We start with a nanobody modelled against a DUF3859 domain-containing protein from an unclassified Parabacteroides, possibly just one domain of it. The nanobody sits on this target mainly through its CDR2 and CDR3 loops.

Here is the target: MPKIAPVFSIKSYGLYTAWDRGSKDLPKIIKHTLDIPAELGVEFGFILSVKKGKGEILEYCIDHPPFCDEDGKVMPPFVGTYFVNSNDFEFFLGDTIWEPADDKRGTWTLVVSYKGKEVARKCFNIF

And here is the starting binder: EVQLVESGGGLVQAGDSLRLSCTASGRTLSNYIMAWFRQAPGKEREFVSVIRVASRDKDYADSVRGRFSISADSAKNTVYLQMNSLKPEDTAVYYCAVSEVPYGGGPRSEDFYDHWGQGTQVTVSS

Folding the sequences together gives this model.
């Protein structure tokens, strides 16, 4: 039997409930949208469903507007990995708009890759 | 392995200020998210404040917004919580926590954090 490849799908995207104070669950979708208000506490991103991927590693990249660190240098994209721990796996990739909100305006590109190949992408406009 | 040590707790009167410190050892904090939580007697541990250390993005629980201020000194591997206008309701053990995941989705949840300090007692008398 040929090896079954993982199956990726974006379950939801846009505005979510705040990943609330003490909750262990994924945030819940409020509105499907790519246009996100630059307001404090707004949670945005997407939930990715991964089937048949137990034991696999995913790479993520969150490219963001050129806001700066304490030294005035432009922050690099947020990058990292996820370990898929089940064959019916879901995770949220996104961010919460914290203080300050104004330098968060612009394009946010959220990408998930598997073995160097892009498997999910959403571009949000924080306005 | 990251080790976190809180300090600066104590007994004060309502209206006073205190500054808590959380110093990390074992790793540089520059790409980390760090938070303060607190636990009053008989209550669940609750979120107080969070900072993305490098960018200084920050958030506060509504109960402390405007009174508490979080900051970081990456050169000293230390995060601070400045607590002004203290109330008896602020009495708790204050814990610092760190996440090695740099994105912000869910930073108010305890499960977001990989490492915790031992806690420091803050007592505010009326």
């Amino acid at each position: 039997m040929p090896k079954i490849a993982p199956v990726f799908s974006i379950k939801s995207y846009g505005l979510y409930t705040a990943w609330d104070r003490g909750s262990k669950d994924l945030p819940k979708i409020i509105k499907h949208t790519l246009d996100i208000p630059a307001e404090l506490g707004v949670e945005f991103g997407f939930i990715l469903s991964v089937k048949k991927g137990k034991g696999e590693i995913l790479e993520y990249c969150i490219d963001h507007p050129p806001f700066c660190d304490e030294d005035g240098k432009v922050m690099p994209p947020f990058v990292g990995t996820y370990f898929v721990n089940s064959n019916d796996f879901e995770f949220f990739l996104g961010d919460t708009i914290w203080e300050p909100a104004d330098d968060k305006r612009g394009t946010w590109t959220l990408v998930v890759s598997y073995k160097g190949k892009e498997v999910a992408r959403k571009c949000f406009n924080i306005f | 392995e990251v080790q976190l040590v809180e300090s600066g707790g104590g007994l004060v009167q309502a209206g006073d200020s205190l500054r808590l410190s959380c110093t990390a050892s074992g790793r540089t904090l520059s790409n980390y998210i760090m938070a303060w939580f607190r636990q009053a007697p008989g209550k669940e541990r609750e979120f107080v404040s969070v900072i993305r250390v490098a960018s200084r993005d920050k958030d506060y629980a509504d109960s402390v917004r405007g009174r508490f201020s979080i900051s970081a000194d990456s050169a000293k591997n230390t995060v601070y919580l400045q607590m002004n206008s203290l109330k008896p309701e602020d009495t708790a053990v204050y814990y610092c926590a760190v996440s090695e995941v740099p994105y912000g989705g869910g930073p108010r949840s305890e499960d977001f954090y990989d490492h915790w300090g031992q806690g420091t007692q803050v007592t505010v008398s009326s």

Numbering runs sequentially along each chain, without an antibody scheme. The binder's Ile33, Val50, Arg52, Asp57 and Pro107 gather around the target's Trp98. From CDR2, Arg52, Arg56 and Asp57 form salt bridges to target Asp95, Glu70 and Lys104, respectively, while Tyr103 in CDR3 lies against target Tyr60.

We compare each mutant with the best design so far, which we call the reference. Every structure and outcome here comes from computation, and none from an experiment.

We begin with p.Ile33Phe/p.Asp57Trp/p.Gly105Met, which is expected to reduce affinity. In the reference, binder Ile33 and Asp57 rest on target Trp98, and Gly105 skims the surface near target Phe92. All three edits add bulk, so crowding is plausible, but the mutant cannot be placed reliably enough to check.

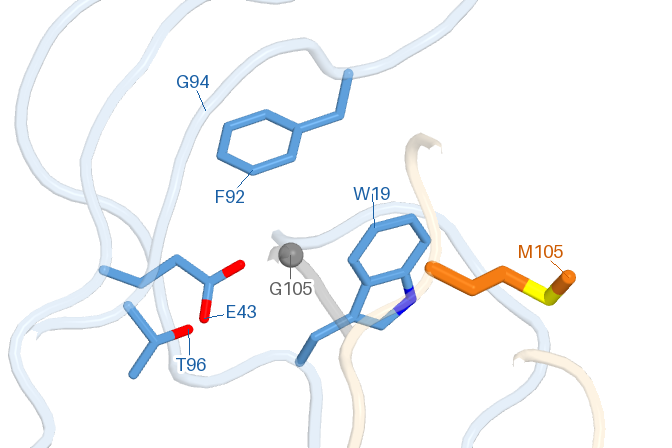
Here p.Gly105Met is laid onto the reference pose near target Trp19, Glu43 and Phe92, with the old side chain gray, the new one orange and target residues blue. Throughout, dashed lines are the polar contacts of just the one model drawn; the text follows the consensus of the predictions, so the two can differ.

With p.Asp57Ser/p.Lys58Arg, we expect reduced affinity. No dependable binding mode emerges. Binder Lys58 bonds to target Glu99 through its backbone, which arginine could also do, so suspicion falls on serine, which cannot replace the salt bridge to target Lys104.

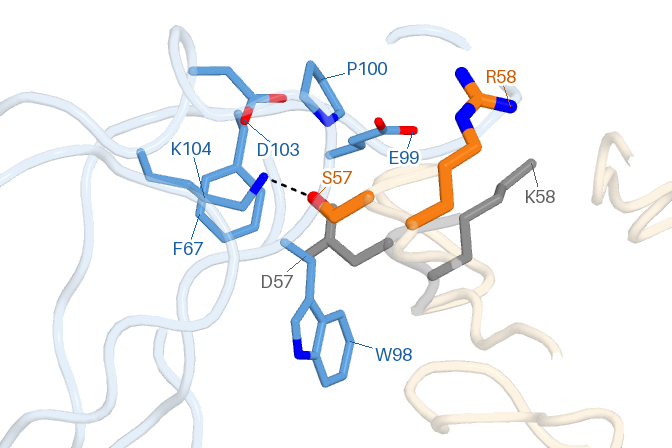
The edits p.Asp57Ser/p.Lys58Arg appear beside target Trp98, Glu99 and Lys104.

The mutant p.Asp57Ser/p.Gly105Val/p.Arg108Tyr is expected to reduce affinity. It removes that same acid and changes two CDR3 residues that only graze the target around Trp19. Its position on the target is uncertain, so we cannot divide the blame.

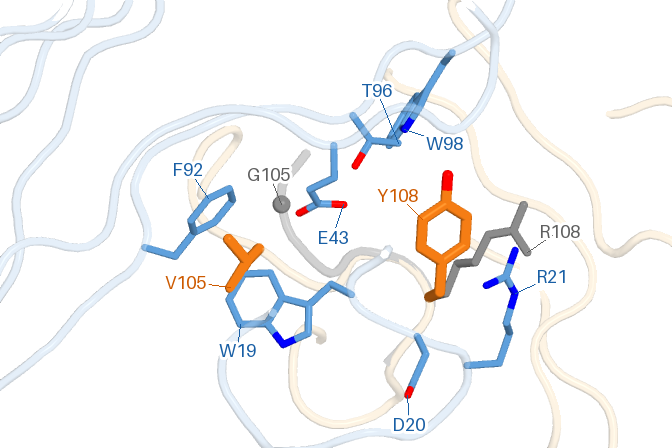
On the reference pose, p.Gly105Val/p.Arg108Tyr is drawn with target Trp19, Arg21 and Phe92.

For p.Arg52Tyr/p.Ala54Val, the prediction is reduced affinity. Binder Arg52 lies against target Phe78 and Trp98 while pairing with Asp95, and binder Ala54 touches target Met75. The mutant has no trustworthy placement, perhaps because tyrosine offers packing surface without the positive charge.

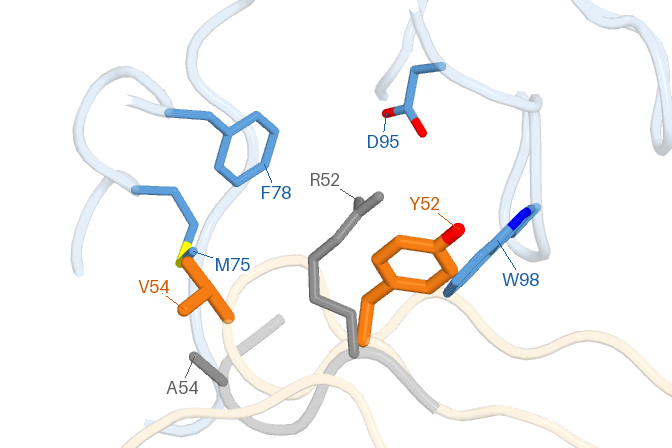
This overlay on the reference pose shows p.Arg52Tyr/p.Ala54Val near target Met75, Phe78 and Asp95.

Next, p.Arg56Asn/p.Tyr103His/p.Gly106Phe is expected to reduce affinity. The binder gives up the charge that pairs with target Glu70, shrinks the ring on target Tyr60, and adds a large ring near target Trp19. Any of these could matter, and the new contacts remain unresolved.

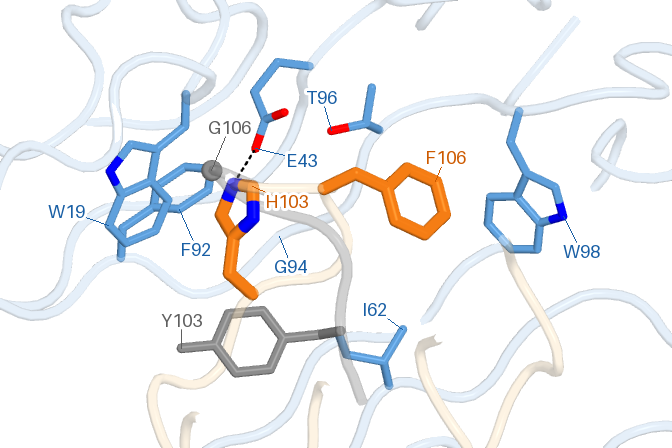
We see p.Tyr103His/p.Gly106Phe among target Trp19, Glu43, Ile62 and Phe92.

Reduced affinity is predicted for p.Asp57Tyr/p.Lys58Leu. An aromatic ring beside target Trp98 might seem attractive, but it sacrifices the charge pairing with target Lys104. That may be why no convincing complex forms in the model, although leucine could contribute.

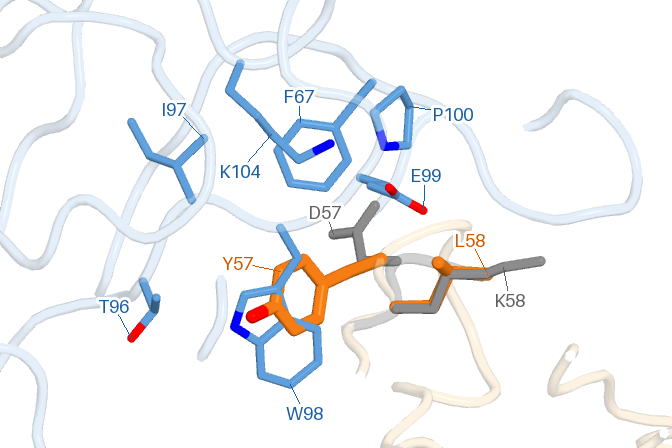
Placed on the reference pose, p.Asp57Tyr/p.Lys58Leu appears with target Trp98, Glu99 and Lys104.

Now take p.Lys58Arg/p.Gly105Ala/p.Asp111Gly, which is expected to enhance affinity. Where glycine hardly made contact, binder Ala105 nestles against target Glu43, Phe92 and Asp95, and its backbone hydrogen bonds to target Arg21. Binder Arg58 keeps the backbone bond to target Glu99, while position 111 loses its salt bridge to target Lys24. Elsewhere in CDR3, Tyr103 gains a hydrogen bond to target Tyr60, and Pro107 and Ser109 reach target Thr96 and Asp20. A methyl group may be just enough to seat the loop, though no edit is tested alone. All three carry forward into the new reference.

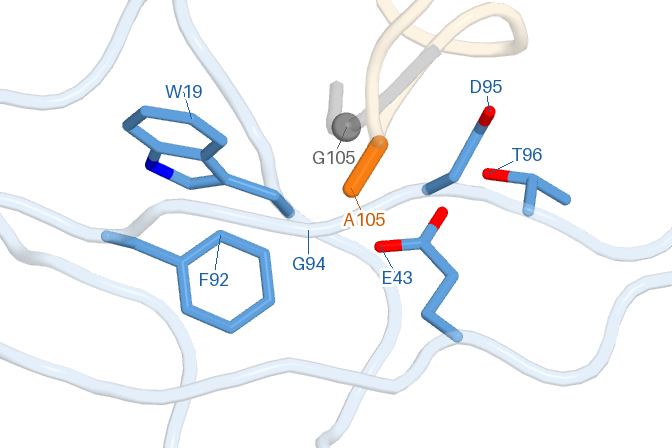
The edit p.Gly105Ala is shown with target Glu43, Phe92 and Asp95.

Against that reference, p.Ile51Met/p.Arg52Tyr is expected to reduce affinity sharply. Binder Ile51 only brushes target Trp98, so losing the arginine's salt bridge to target Asp95 seems the likelier cause. Without a reliable mutant complex, that remains an inference.

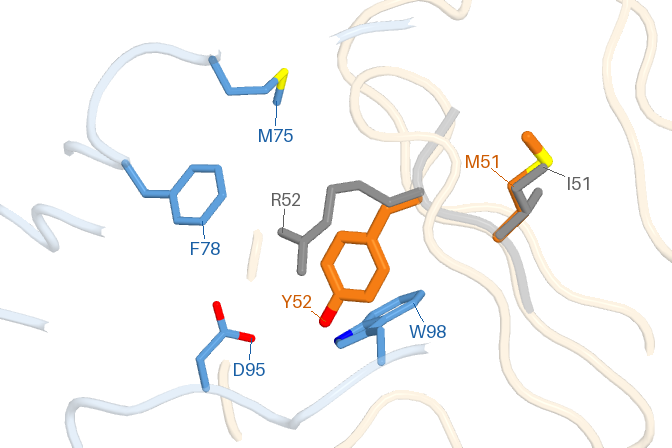
Here p.Ile51Met/p.Arg52Tyr is superimposed on the reference pose by target Phe78, Asp95 and Trp98.

The pair p.Tyr103Ile/p.Gly106Asn is predicted to reduce affinity. Binder Ile103 still touches target Tyr60, Ile62 and Phe78, but cannot make the hydrogen bond to Tyr60. Binder position 106 trades a backbone bond to target Glu43 for packing and hydrogen bonding with target Trp19. Further away, binder Arg56 loses its salt bridge to target Glu70, and binder Pro102 leaves target Phe78. The losses apparently outweigh the gains.

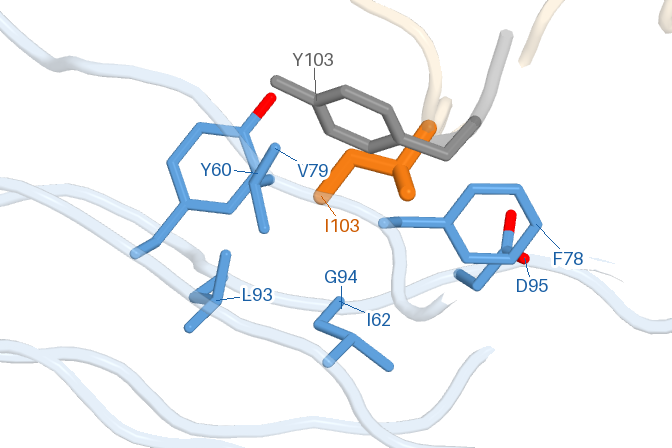
This view shows p.Tyr103Ile against target Tyr60, Ile62 and Phe78.

With p.Ser55Ile/p.Arg58Asn/p.Gly106Tyr, we expect a large reduction in affinity. In the reference, binder Ser55 touches target Met75 and the Gly106 backbone bonds to target Glu43. Larger side chains might disrupt these close approaches, but the modelled arrangement is too uncertain to say.

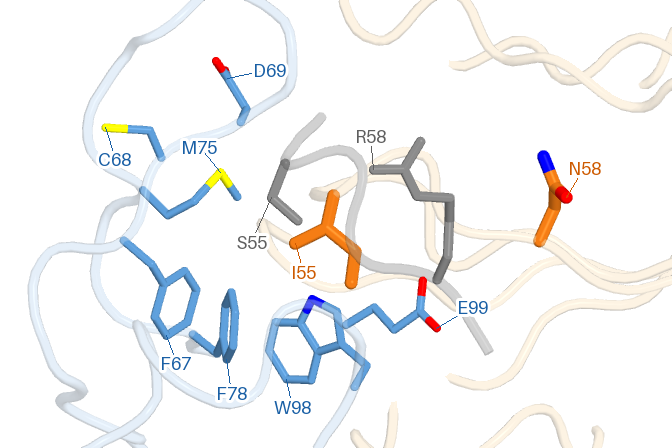
The edits p.Ser55Ile/p.Arg58Asn are drawn with target Phe67, Met75 and Glu99.

Turning to p.Ile51Phe/p.Tyr103Arg/p.Phe112Asp, predicted affinity is greatly reduced. Charges replace two binder rings, one on the largely hydrophobic target patch of Tyr60, Ile62 and Phe78, the other against target Arg21. Burying a charge on that patch could be costly, though we have no credible pose to inspect.

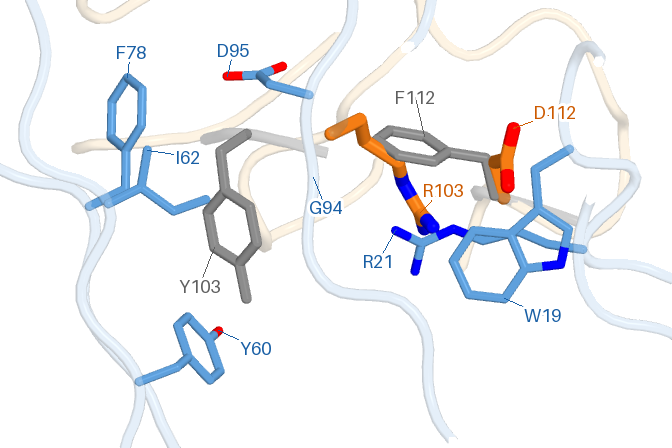
Overlaid on the reference pose, p.Tyr103Arg/p.Phe112Asp appears near target Arg21, Tyr60 and Phe78.

The mutant p.Asp57Tyr/p.Pro107Phe is expected to reduce affinity markedly. Both original binder residues touch target Trp98, and the mutant finds no clear placement. Two added rings may crowd the tryptophan, and the acid facing target Lys104 is gone again.

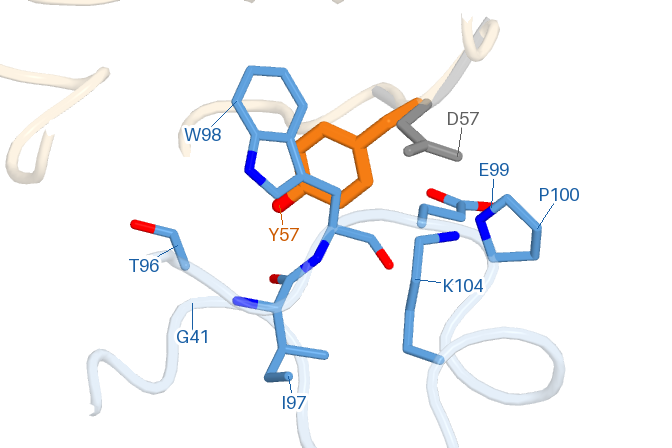
The edit p.Asp57Tyr is set on the reference pose beside target Trp98 and Lys104.

For p.Asp57Glu/p.Ala105Met, a steep reduction in affinity is expected. Glutamate keeps the charge facing target Lys104 but lengthens its reach, while methionine needs much more room than alanine beside target Glu43 and Phe92. Size is a reasonable suspect at either position, with the new geometry undetermined.

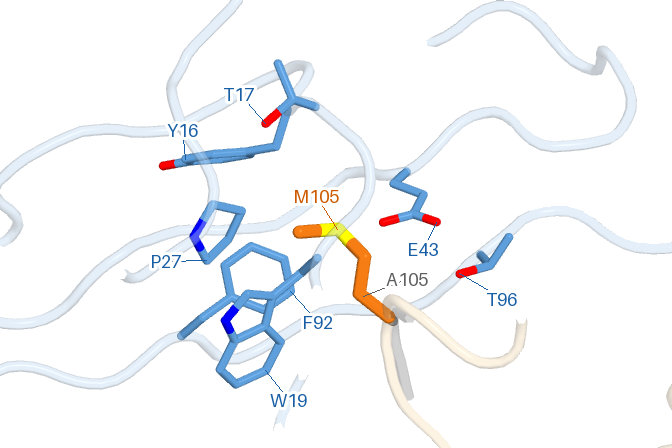
We see p.Ala105Met among target Trp19, Glu43, Phe92 and Thr96.

Next, p.Val101Ile/p.Pro107Ala is expected to enhance affinity greatly. Binder Ile101 just grazes target Tyr60, where valine had no steady contact, and Ala107 keeps target Trp98 while letting go of Thr96. More happens in CDR2, where Asp57, Arg58 and Asp59 now press against target Lys104, Glu99 and Trp98, respectively, and Asp57 escapes the nearby negative charge of target Asp103. Binder Tyr103, however, loses its hydrogen bond to target Tyr60 and its contact with Phe78. Removing proline's rigid ring may let the binder settle differently, but we cannot separate the edits. Both join the reference.

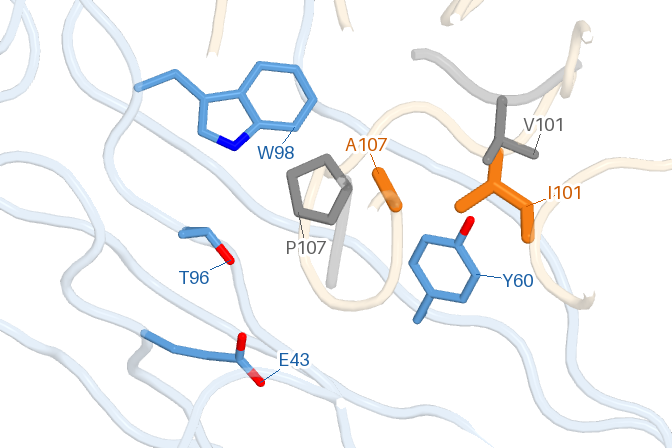
The edits p.Val101Ile/p.Pro107Ala appear with target Tyr60, Thr96 and Trp98.

From there, p.Arg52Asn/p.Gly106Ser is predicted to reduce affinity substantially. Asparagine cannot form the salt bridge to target Asp95, and serine may restrict the binder's loop near target Trp19 and Glu43. The prediction settles on no binding mode that would distinguish these ideas.

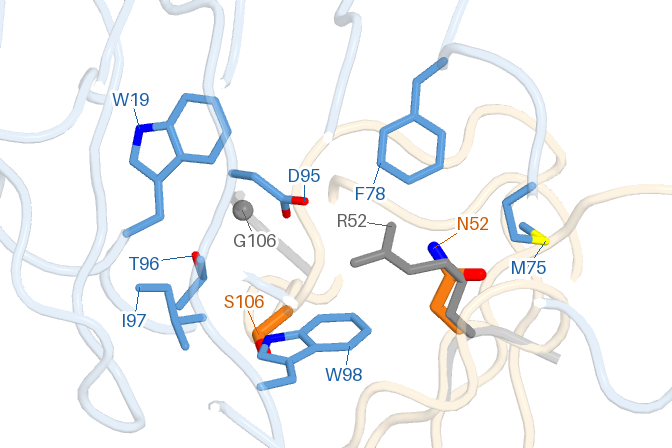
On the reference pose, p.Arg52Asn/p.Gly106Ser is shown with target Trp19, Phe78 and Asp95.

With p.Arg52Ala/p.Ala107Leu, expected affinity is much reduced. Both new side chains touch target Trp98, but binder position 52 loses its hold on target Asp95 and Phe78. CDR2 also sheds packing against target Phe67, Glu99 and Lys104, and its Asp57 again lies near target Asp103. Binder Tyr103 gains contacts, apparently too little to compensate. Either the missing arginine or the bulkier leucine could drive this loosening.

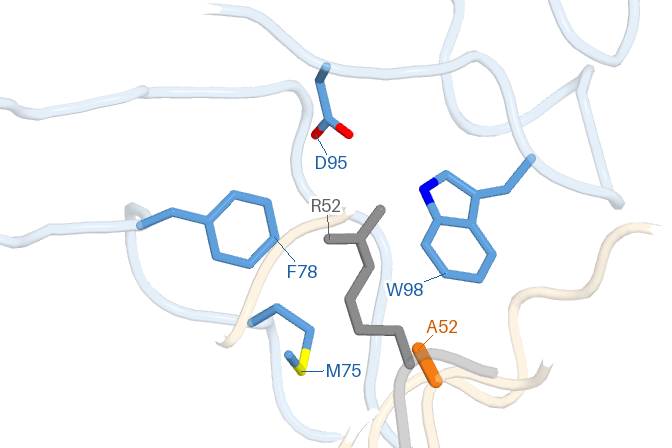
This close-up shows p.Arg52Ala with target Phe78, Asp95 and Trp98.

The pair p.Val50Thr/p.Tyr103Asn is expected to enhance affinity. Threonine, similar in shape to valine, stays against target Trp98. Binder Asn103 gives up tyrosine's hydrogen bond to target Tyr82 but bonds to Tyr60 and the Gly94 backbone, while touching Tyr60, Ile62 and Phe78. Further along CDR3, Ser109 and Phe112 engage the target's Asp20 and Arg21 stretch, although Pro102 loses target Tyr60. A compact amide may suit the polar groups bordering this hydrophobic patch, but the credit belongs to the pair, and both enter the reference.

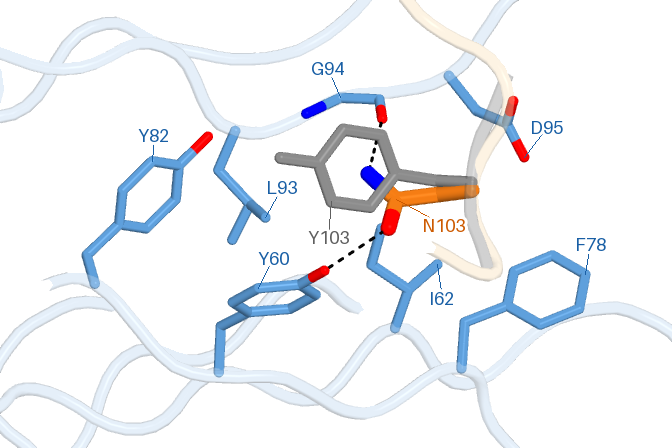
Here p.Tyr103Asn is drawn with target Tyr60, Ile62, Phe78 and Gly94.

For p.Arg52Pro/p.Asp59Asn, we expect strongly reduced affinity. Both original binder residues lean on target Trp98, and the mutant cannot be positioned with confidence. Proline removes the charge facing target Asp95 and may also distort the CDR2 backbone.

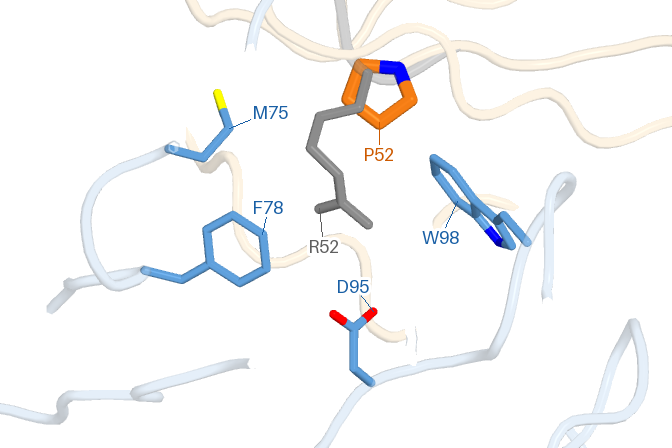
Laid onto the reference pose, p.Arg52Pro appears beside target Phe78, Asp95 and Trp98.

That leaves our best design, p.Val50Thr/p.Lys58Arg/p.Val101Ile/p.Tyr103Asn/p.Gly105Ala/p.Pro107Ala/p.Asp111Gly. Together these edits are expected to enhance affinity greatly over the start, and the interface is predicted with confidence.

Its sequence is: EVQLVESGGGLVQAGDSLRLSCTASGRTLSNYIMAWFRQAPGKEREFVSTIRVASRDRDYADSVRGRFSISADSAKNTVYLQMNSLKPEDTAVYYCAVSEIPNGAGARSEGFYDHWGQGTQVTVSS

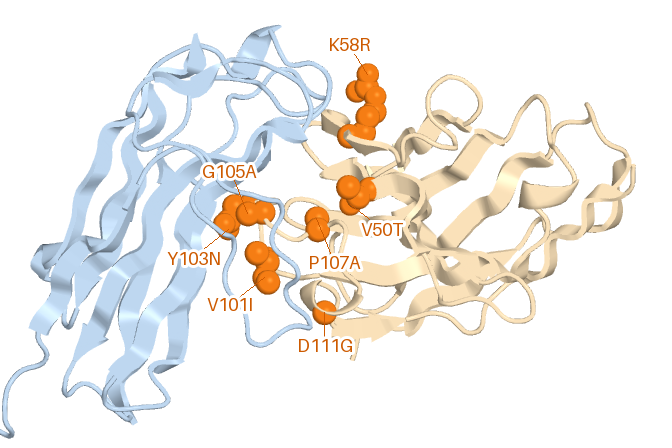
The whole final complex shows the target in pale blue, the binder in pale orange and side chains that differ from the start as orange spheres.

So what does this target want from a binder? The predictions favor surrounding its Trp98 with binder Ile33, Thr50, Arg52, Asp57, Asp59 and Ala107, none of them aromatic. They favor matched charges in CDR2, especially Arg52 facing target Asp95 and Asp57 facing target Lys104. Binder Arg56 pairs with target Glu70, and binder Arg58 and framework Arg65 pair with target Glu99, supported by backbone hydrogen bonds from binder positions 54 and 58.

In CDR3, they favor compact residues: an amide at 103 that both packs and hydrogen bonds, alanine at 105 against target Phe92, glycine at 106 and alanine at 107. Every mutant that replaces binder Arg52, Asp57 or Gly106, or puts something bulky at 105 or 107, has lower predicted affinity. Those edits always come with others, so the individual warnings are inferences, but the pattern favors keeping the CDR2 salt bridges and keeping this stretch of CDR3 small.